# Fitting a minibinder to a carboxypeptidase regulatory-like domain

The binder covers a patch of strands and neighboring loops, rich in lysine and arginine, on a carboxypeptidase regulatory-like domain-containing protein from Planctomycetota. All structures and outcomes here come from computation, and none from experiment.

Target sequence: MVGMIMKRRNLPGVAAVLLLLTSGCSNGPFDIVSVSGDVLYEDGEPLPLGDYQIKFVPKVESPDGKSHARVATGIVGADGKIQSVTSYKYNDGLVVGEHAVYLKLAGGPNAKAAPVEYMRSKTTPLTVDVSASRQLAIRIPRP

Starting binder, a helical chain of 65 residues: MSEERRRFFREYGIMDEEEFKEFVKRQASGDPELRREARRDPARAMQDPDFLRRVVRYVRRHERR

Co-folded model of the target and the binder:
Amino acid sequence: MVGMIMKRRNLPGVAAVLLLLTSGCSNGPFDIVSVSGDVLYEDGEPLPLGDYQIKFVPKVESPDGKSHARVATGIVGADGKIQSVTSYKYNDGLVVGEHAVYLKLAGGPNAKAAPVEYMRSKTTPLTVDVSASRQLAIRIPRP
Amino acid sequence: MSEERRRFFREYGIMDEEEFKEFVKRQASGDPELRREARRDPARAMQDPDFLRRVVRYVRRHERR
């Protein structure tokens, strides 16, 4: 009965509906997870700053060479705790994978709170791997 | 225009010329002309409304997919 009706391509609408359902589920190539943690000197003390920014540059490859994960911005409090991390929407966290990490410090005396190479994306030696662990332990040497 | 530029830079966390150059290098890596223009003179490129519109158009188009 139904098999005879389906014998040909006489039901393109059913196939189209199924394709539409599957297609509608893929909106972005990157998984984003919430994160928490802290930024401290290697001796456990927070940087002697008020609130400041930290940047996360995803190392994950673009799947098509055109869609690239955004650089995320973290807000770090005076106690060293990460208060929020924003990639696309406020406090949504980080794209899964490895990130280069650099500090975005205000100028003047506060610019001396860390070694200069830790303040630029091109020179930072810091990385974090946002995969199984969402607790970030970021440690900065004293300048 | 300047408010639109400020909003765009805030959205992508661009705070200076170096970050803008790296942003274009990364987010518009598929467009060598945009990358060359931003690398040549980042300060001028950050203030050029026509260039910024080209960058924004490219980035928005490819971020949806």

Every substitution is in the binder. Each design is made from, and compared with, the best design so far, initially the starting binder.

## Design 1: aspartate 16 to methionine, glutamate 63 to aspartate

Q: How do these loop substitutions fare?

A: The design is predicted to bind far worse. Asp16 and Glu63 formed salt bridges with target Lys104 and Arg70, respectively. Methionine has no charge and aspartate has less reach, so either could contribute. No reliable bound structure emerges, leaving the new contacts unknown.

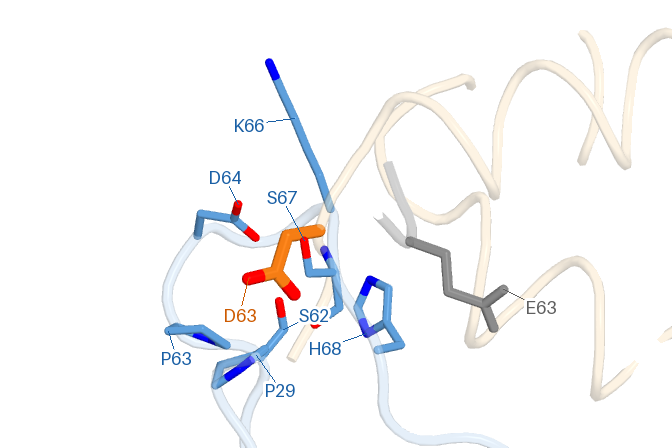
Glutamate 63 to aspartate, with the old side chain gray, the new one orange, and target residues including Lys66 and Ser67 blue. Only one of the repeated predictions is pictured each time, with dashes for its possible hydrogen bonds; the description keeps to bonds found in a majority of the models.

## Design 2: glutamate 18 to glycine, lysine 21 to alanine, glutamate 22 to tyrosine, glutamate 63 to glutamine

Q: What follows from removing these charges?

A: The calculation strongly disfavors it, and placement is uncertain. Removing Lys21 should ease repulsion from target Lys122, against which Glu22 packed. However, Glu18 and Glu63 can no longer form salt bridges to target Arg120 and Arg70, and glycine may loosen the second helix.

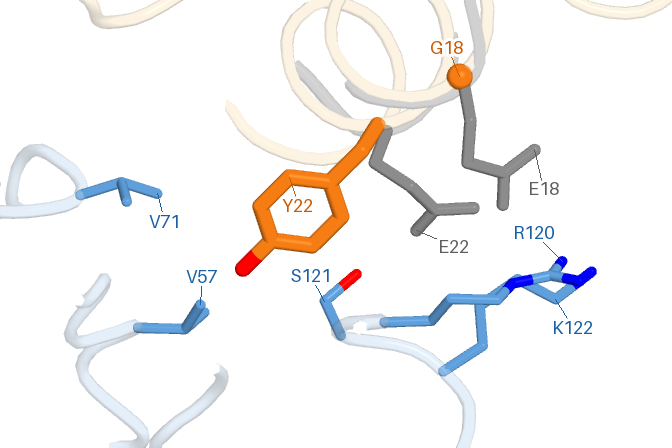
Glutamate 22 to tyrosine and glutamate 18 to glycine, with target Arg120 and Lys122.

## Design 3: glutamate 11 to aspartate, arginine 60 to glutamine, histidine 62 to tyrosine, glutamate 63 to phenylalanine

Q: Do these help or hurt?

A: They are expected to hurt badly, with no dependable complex. Gln60 removes a positive charge near target Arg70, but that arginine's acidic partners, Glu11 and Glu63, are shortened and neutralized, which may matter more.

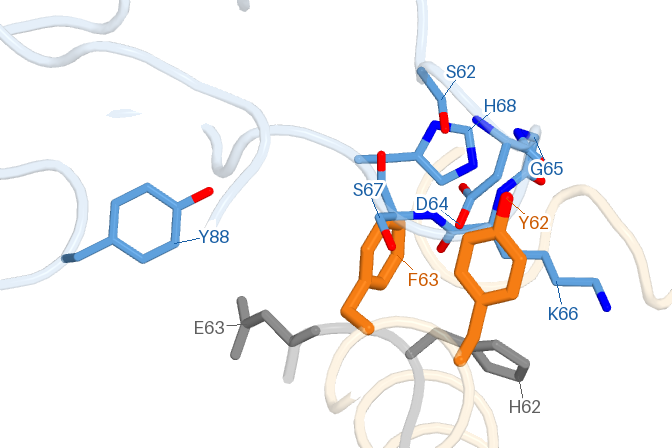
Glutamate 63 to phenylalanine and histidine 62 to tyrosine, with target Lys66 and Tyr88.

## Design 4: histidine 62 to phenylalanine, glutamate 63 to asparagine

Q: How do these neighbors perform?

A: Predicted binding is much worse, and the fit is unresolved. His62 lay against target Lys66 and hydrogen-bonded to Ser67 through its backbone. Phenylalanine could do likewise, so suspicion falls on losing Glu63's charge.

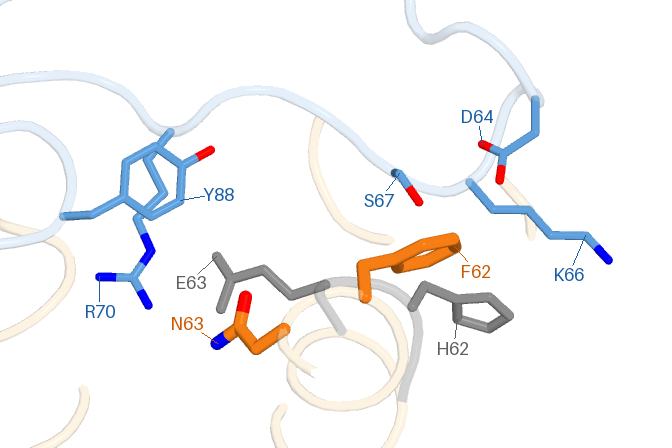
Histidine 62 to phenylalanine and glutamate 63 to asparagine, with target Lys66 and Arg70.

## Design 5: glutamate 19 to lysine, glutamate 22 to leucine

Q: What happens with this second-helix pair?

A: It is heavily disfavored by the calculation, which cannot place the binder reliably. Glu19 hydrogen-bonded to target Tyr102 and paired with Lys104, which a lysine would probably repel. Leu22 also removes an acid beside target Lys122.

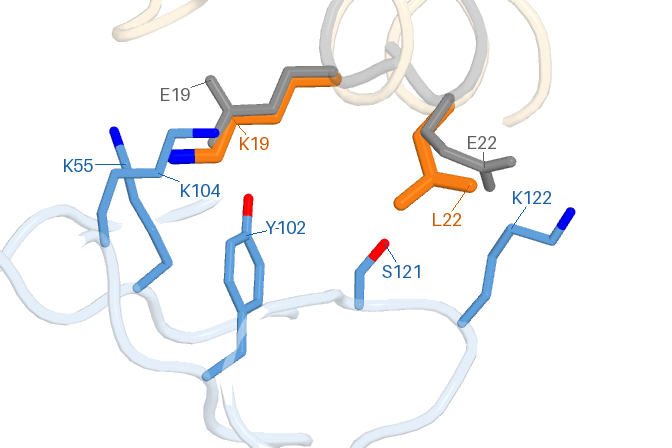
Glutamate 19 to lysine and glutamate 22 to leucine, with target Lys104 and Lys122.

## Design 6: glutamate 63 to lysine, arginine 65 to lysine

Q: How do lysines suit the tail?

A: They are expected to hurt greatly, and no clear binding mode appears. Arg65 only grazed target Pro29 and Ser67, so reversing the charge that paired with target Arg70 seems the likelier cause.

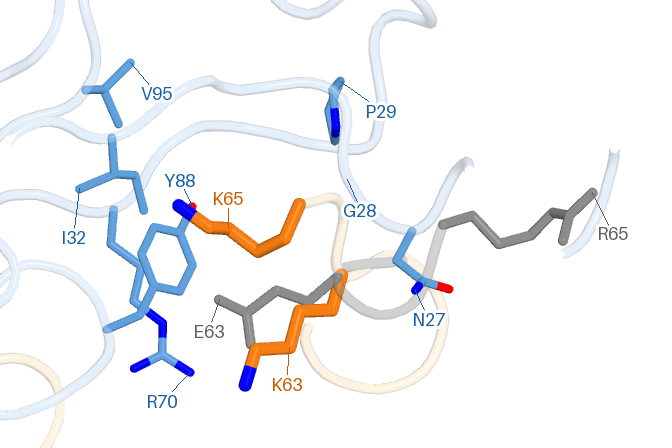
Arginine 65 to lysine and glutamate 63 to lysine, with target Pro29 and Arg70.

## Design 7: glutamate 19 to glutamine, glutamate 63 to tyrosine

Q: What do neutral polar replacements do?

A: This design is predicted to bind far worse, without a trustworthy structure. Both can form hydrogen bonds, but neither can preserve the salt bridges to target Lys104 and Arg70.

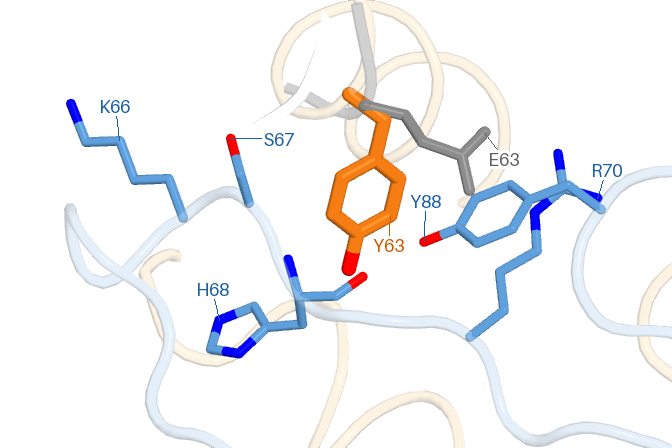
Glutamate 63 to tyrosine, with target Arg70 and Tyr88.

## Design 8: glutamate 18 to aspartate, glutamate 19 to valine

Q: What comes of smaller side chains here?

A: The calculation strongly disfavors them and settles on no arrangement. Asp18 may fall short of target Arg120, while valine offers no polar group to target Tyr102 or Lys104.

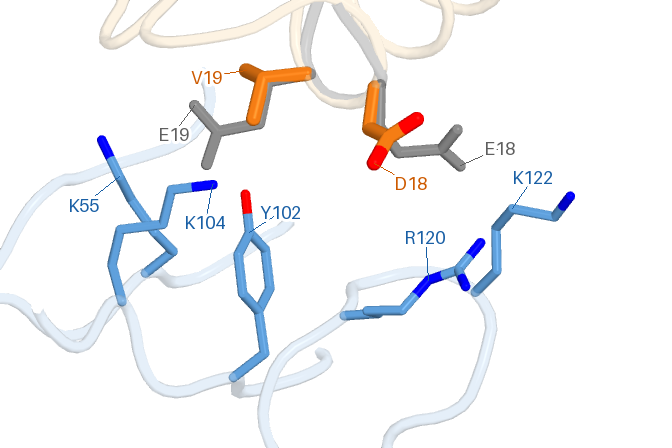
Glutamate 19 to valine and glutamate 18 to aspartate, with target Lys104 and Arg120.

## Design 9: glutamate 11 to aspartate, histidine 62 to tyrosine

Q: How does this part of Design 3 fare alone?

A: It too is predicted to bind much worse, with uncertain geometry. Glu11 both packed against and paired with target Arg70, and aspartate may be too short for that. Tyrosine's effect beside target Lys66 cannot be separated.

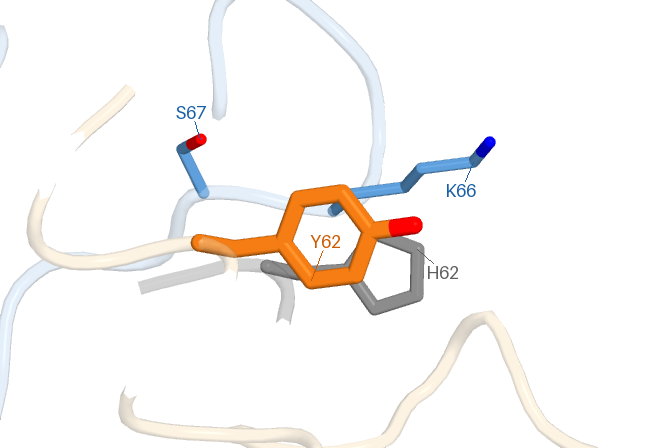
Histidine 62 to tyrosine, with target Lys66 and Ser67.

## Design 10: glutamate 11 to arginine, glutamate 63 to tryptophan

Q: What do these larger residues bring?

A: They are expected to hurt severely, and the binder finds no convincing position. Target Arg70 loses both acidic partners and would probably face another positive charge.

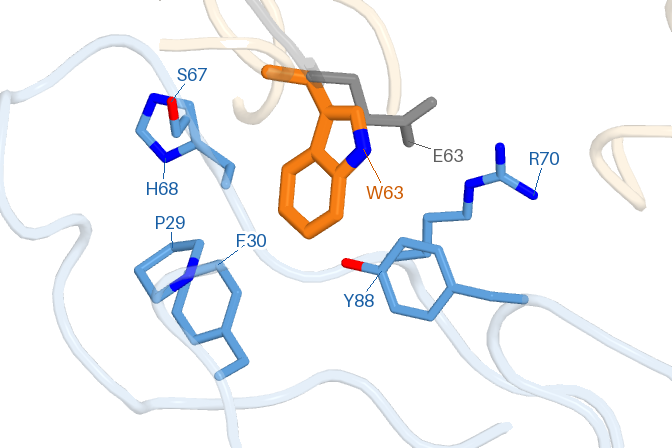
Glutamate 63 to tryptophan, with target Arg70 and Tyr88.

## Design 11: methionine 15 to phenylalanine, arginine 65 to glutamine

Q: Is this pair favored or disfavored?

A: The calculation disfavors it. Met15 packed against target Gln53 and Lys104, whereas the more rigid Phe15 keeps only Gln53. Gln65 brushes target Pro29 and Ser67 as arginine did. The lost packing may matter, but neither substitution is isolated.

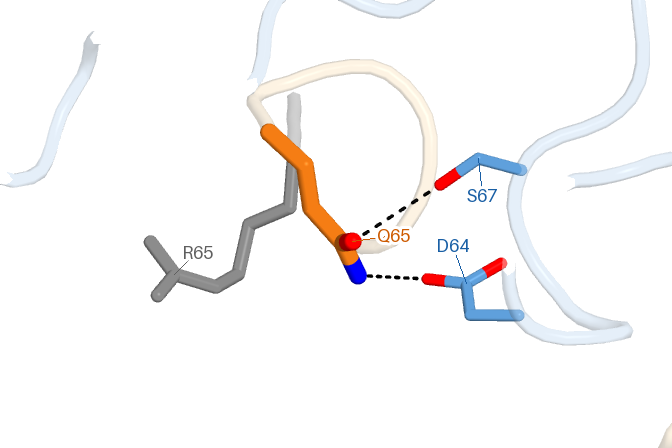
Arginine 65 to glutamine, with target Asp64 and Ser67.

## Design 12: tyrosine 12 to phenylalanine, glycine 13 to methionine, methionine 15 to phenylalanine, glutamate 19 to aspartate

Q: How does this combination compare?

A: It is predicted to bind better and becomes the best design so far, carrying all four substitutions forward. Met13 keeps glycine's backbone hydrogen bond to target Lys55 and adds packing against Thr73 and Thr86, whose methyl groups suit a nonpolar side chain. Asp19 gives up the hydrogen bond to target Tyr102 but pairs with both Lys55 and Lys104. Binder Arg26 gains packing against target His68.

These gains plausibly outweigh the losses. Phe12 still rests on target Arg70 but without a hydrogen bond, and Phe15 again contacts only Gln53. Binder Glu18 loses its salt bridge to target Arg120, although Lys21 no longer sits close to target Lys122.

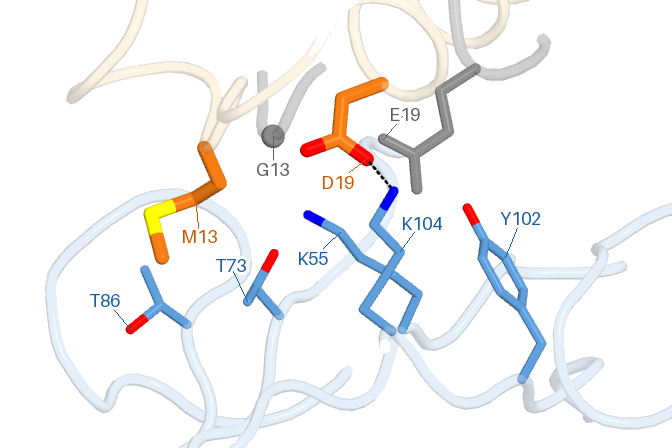
Glutamate 19 to aspartate and glycine 13 to methionine, with target Lys55, Thr73, Thr86 and Lys104.

## Design 13: methionine 13 to asparagine, arginine 26 to glutamine, serine 29 to arginine, histidine 62 to tyrosine

Q: What do these polar substitutions do?

A: Predicted binding is far worse. Asn13 hydrogen-bonds to target Thr73 but loses methionine's contacts. Gln26 packs against target Val71, abandoning arginine's hydrogen bonds to the backbone of Pro58 and Ala69. Arg29 trades a hydrogen bond to target His68 for packing, and Glu11's salt bridge disappears. Tyr62 keeps histidine's contacts, so the other changes seem likelier causes.

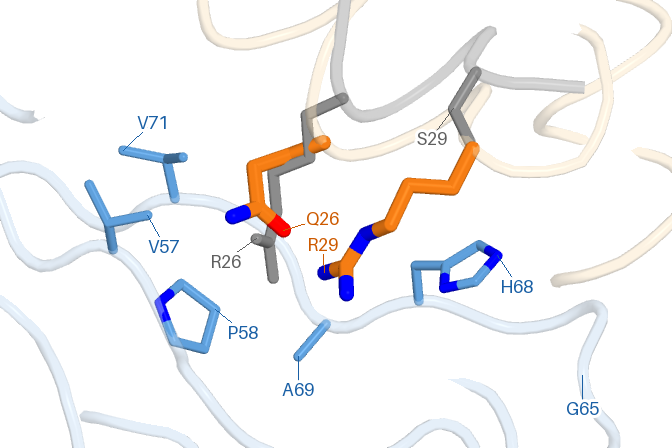
Arginine 26 to glutamine and serine 29 to arginine, with target Pro58, His68 and Ala69.

## Design 14: methionine 13 to glutamine, aspartate 16 to leucine, arginine 26 to tyrosine, glutamine 27 to aspartate

Q: How is this set judged?

A: The calculation strongly disfavors it, yielding no credible complex. Leu16 cannot pair with target Lys104, and Gln13 is more polar than methionine. Tyr26 and Asp27 are poorly suited to replace the hydrogen bonds to the target backbone at Pro58, His68 and Ala69.

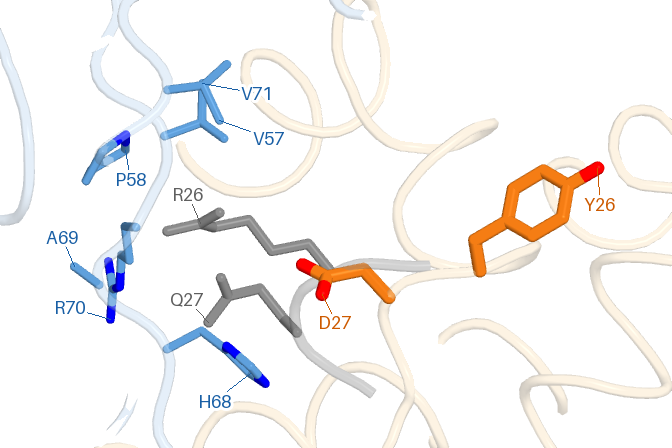
Arginine 26 to tyrosine and glutamine 27 to aspartate, with target Pro58, His68 and Ala69.

## Design 15: glutamate 11 to threonine, phenylalanine 12 to isoleucine, glutamate 22 to threonine, arginine 26 to glutamate

Q: What is the effect on these helices?

A: The substitutions are expected to hurt badly, leaving placement unclear. Target Arg70 loses an acid and an aromatic partner. Thr22 may not reach target Ser121, Glu22's hydrogen-bond partner, and Glu26 cannot donate hydrogen bonds as arginine did.

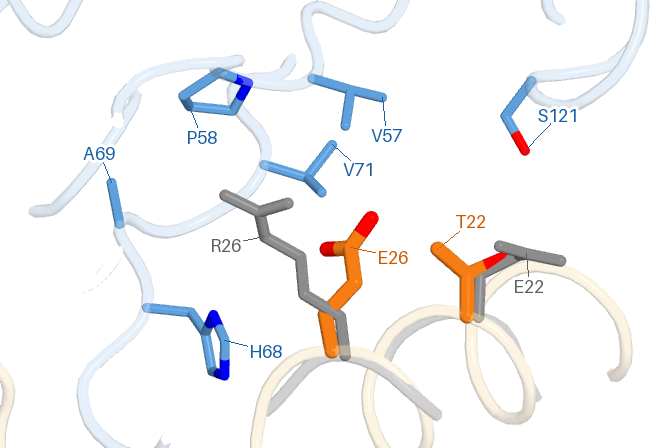
Arginine 26 to glutamate and glutamate 22 to threonine, with target Pro58, Ala69 and Ser121.

## Design 16: glutamate 63 to aspartate, arginine 65 to phenylalanine

Q: How does this tail perform?

A: It is predicted to bind worse. Asp63 keeps the salt bridge to target Arg70, and Phe65 gains packing against target Gly28 and Tyr88. Yet binder Glu11 loses its bridge to Arg70 and Arg26 its packing on His68, suggesting that the tail's new fit disturbs distant contacts.

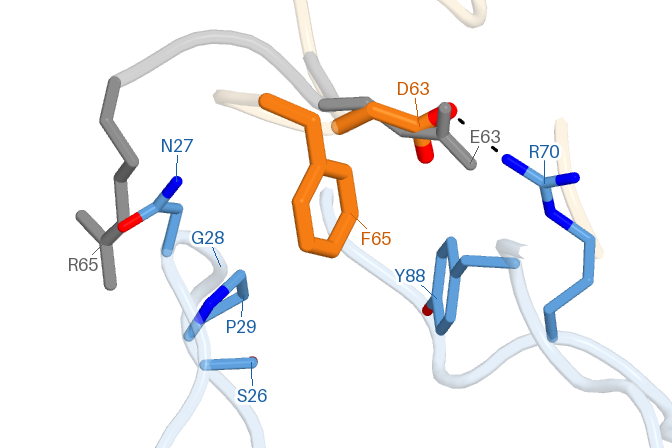
Arginine 65 to phenylalanine and glutamate 63 to aspartate, with target Gly28, Arg70 and Tyr88.

## Design 17: glutamate 11 to tyrosine, glutamate 18 to methionine, glutamine 27 to glutamate, tyrosine 58 to tryptophan

Q: Does this mixture help or hurt?

A: It is expected to hurt greatly, with no reliable fit. Glu18 and Tyr58 had only glancing contacts. Likelier causes are losing Glu11's salt bridge to target Arg70 and the Gln27 amide that bonded to target His68's backbone.

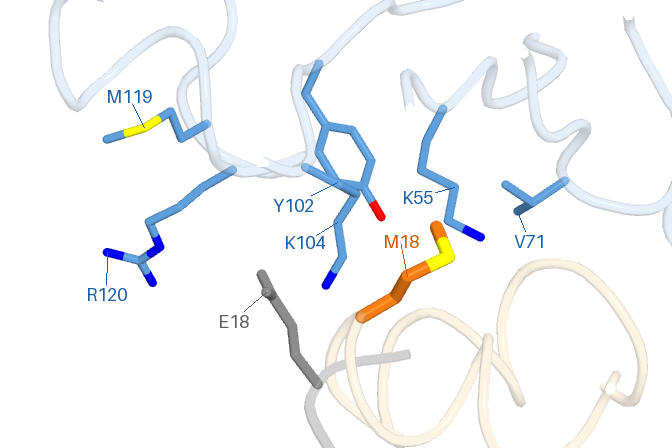
Glutamate 18 to methionine, with target Lys104 and Arg120.

## Design 18: glutamate 11 to glutamine, methionine 13 to leucine, serine 29 to threonine, glutamate 63 to tryptophan

Q: Where does this design stand?

A: The calculation heavily disfavors it, and its structure is uncertain. Leu13 and Thr29 are fairly conservative changes beside the target's threonines and His68. Stripping both acids from around target Arg70 probably matters more.

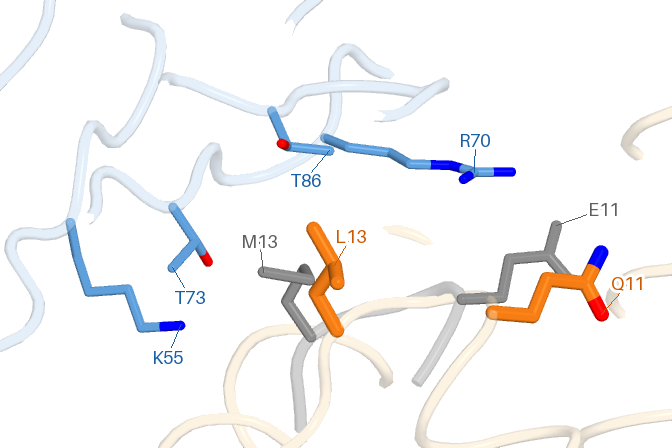
Methionine 13 to leucine and glutamate 11 to glutamine, with target Arg70, Thr73 and Thr86.

## Design 19: valine 56 to aspartate, histidine 62 to tyrosine

Q: What does this pair do?

A: It is predicted to bind better, and both substitutions are kept. Position 56 has no lasting target contact before or after, and Tyr62 repeats histidine's contacts with target Lys66 and Ser67. Binder Glu11 gains a backbone hydrogen bond to target Arg70, but the local contacts do not explain the improvement. Tyrosine's tolerance here points toward Asp11 as the problem in Design 9.

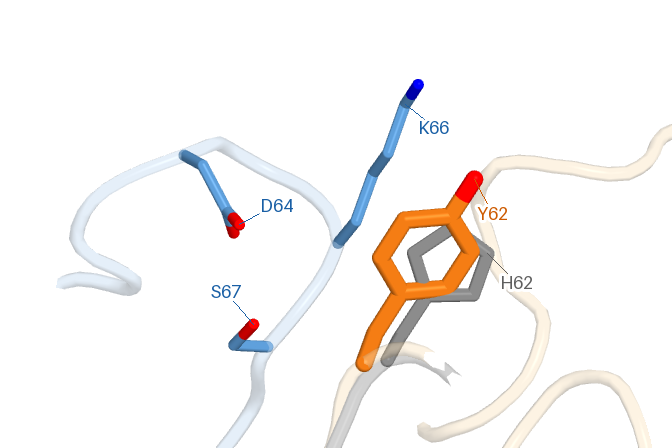
Histidine 62 to tyrosine, with target Lys66 and Ser67.

## What the target wants from a binder

Design 19 is the best overall, carrying its own substitutions and those of Design 12. It is predicted to bind far better than the start, with a confidently modelled interface.

Final binder: MSEERRRFFREFMIFDEEDFKEFVKRQASGDPELRREARRDPARAMQDPDFLRRVDRYVRRYERR

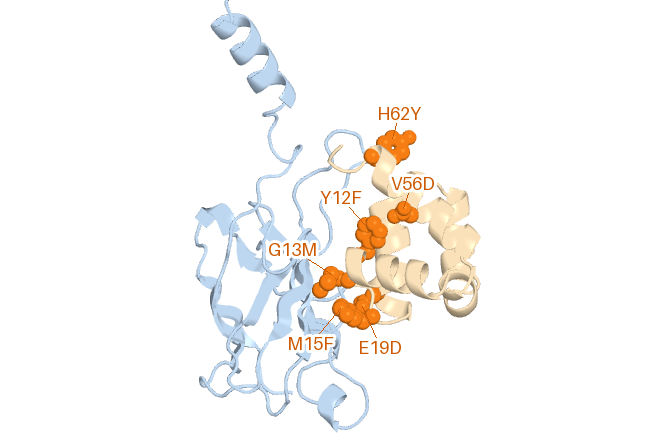
The final complex, with the target pale blue, the binder pale orange, and side chains differing from the start as orange spheres.

The predictions favor acids facing the target's positive charges: binder Glu11 and Glu63 at Arg70, Asp16 and Glu18 at Lys104, and Asp19 between Lys55 and Lys104. They also favor hydrogen-bond donors at binder Arg26, Gln27 and Ser29, engaging the target around Pro58, His68 and Ala69.

Packing completes the modelled interface, with flexible, nonpolar Met13 against the target's Thr73 and Thr86. Aromatic rings at binder positions 12, 15 and 62 rest against target Arg70, Gln53 and Lys66, respectively.

The predictions argue against neutralizing or reversing the acids at binder positions 11, 16, 19 and 63, shortening Glu11, or replacing Arg26. Because substitutions always came in groups, these preferences for individual positions remain inferences.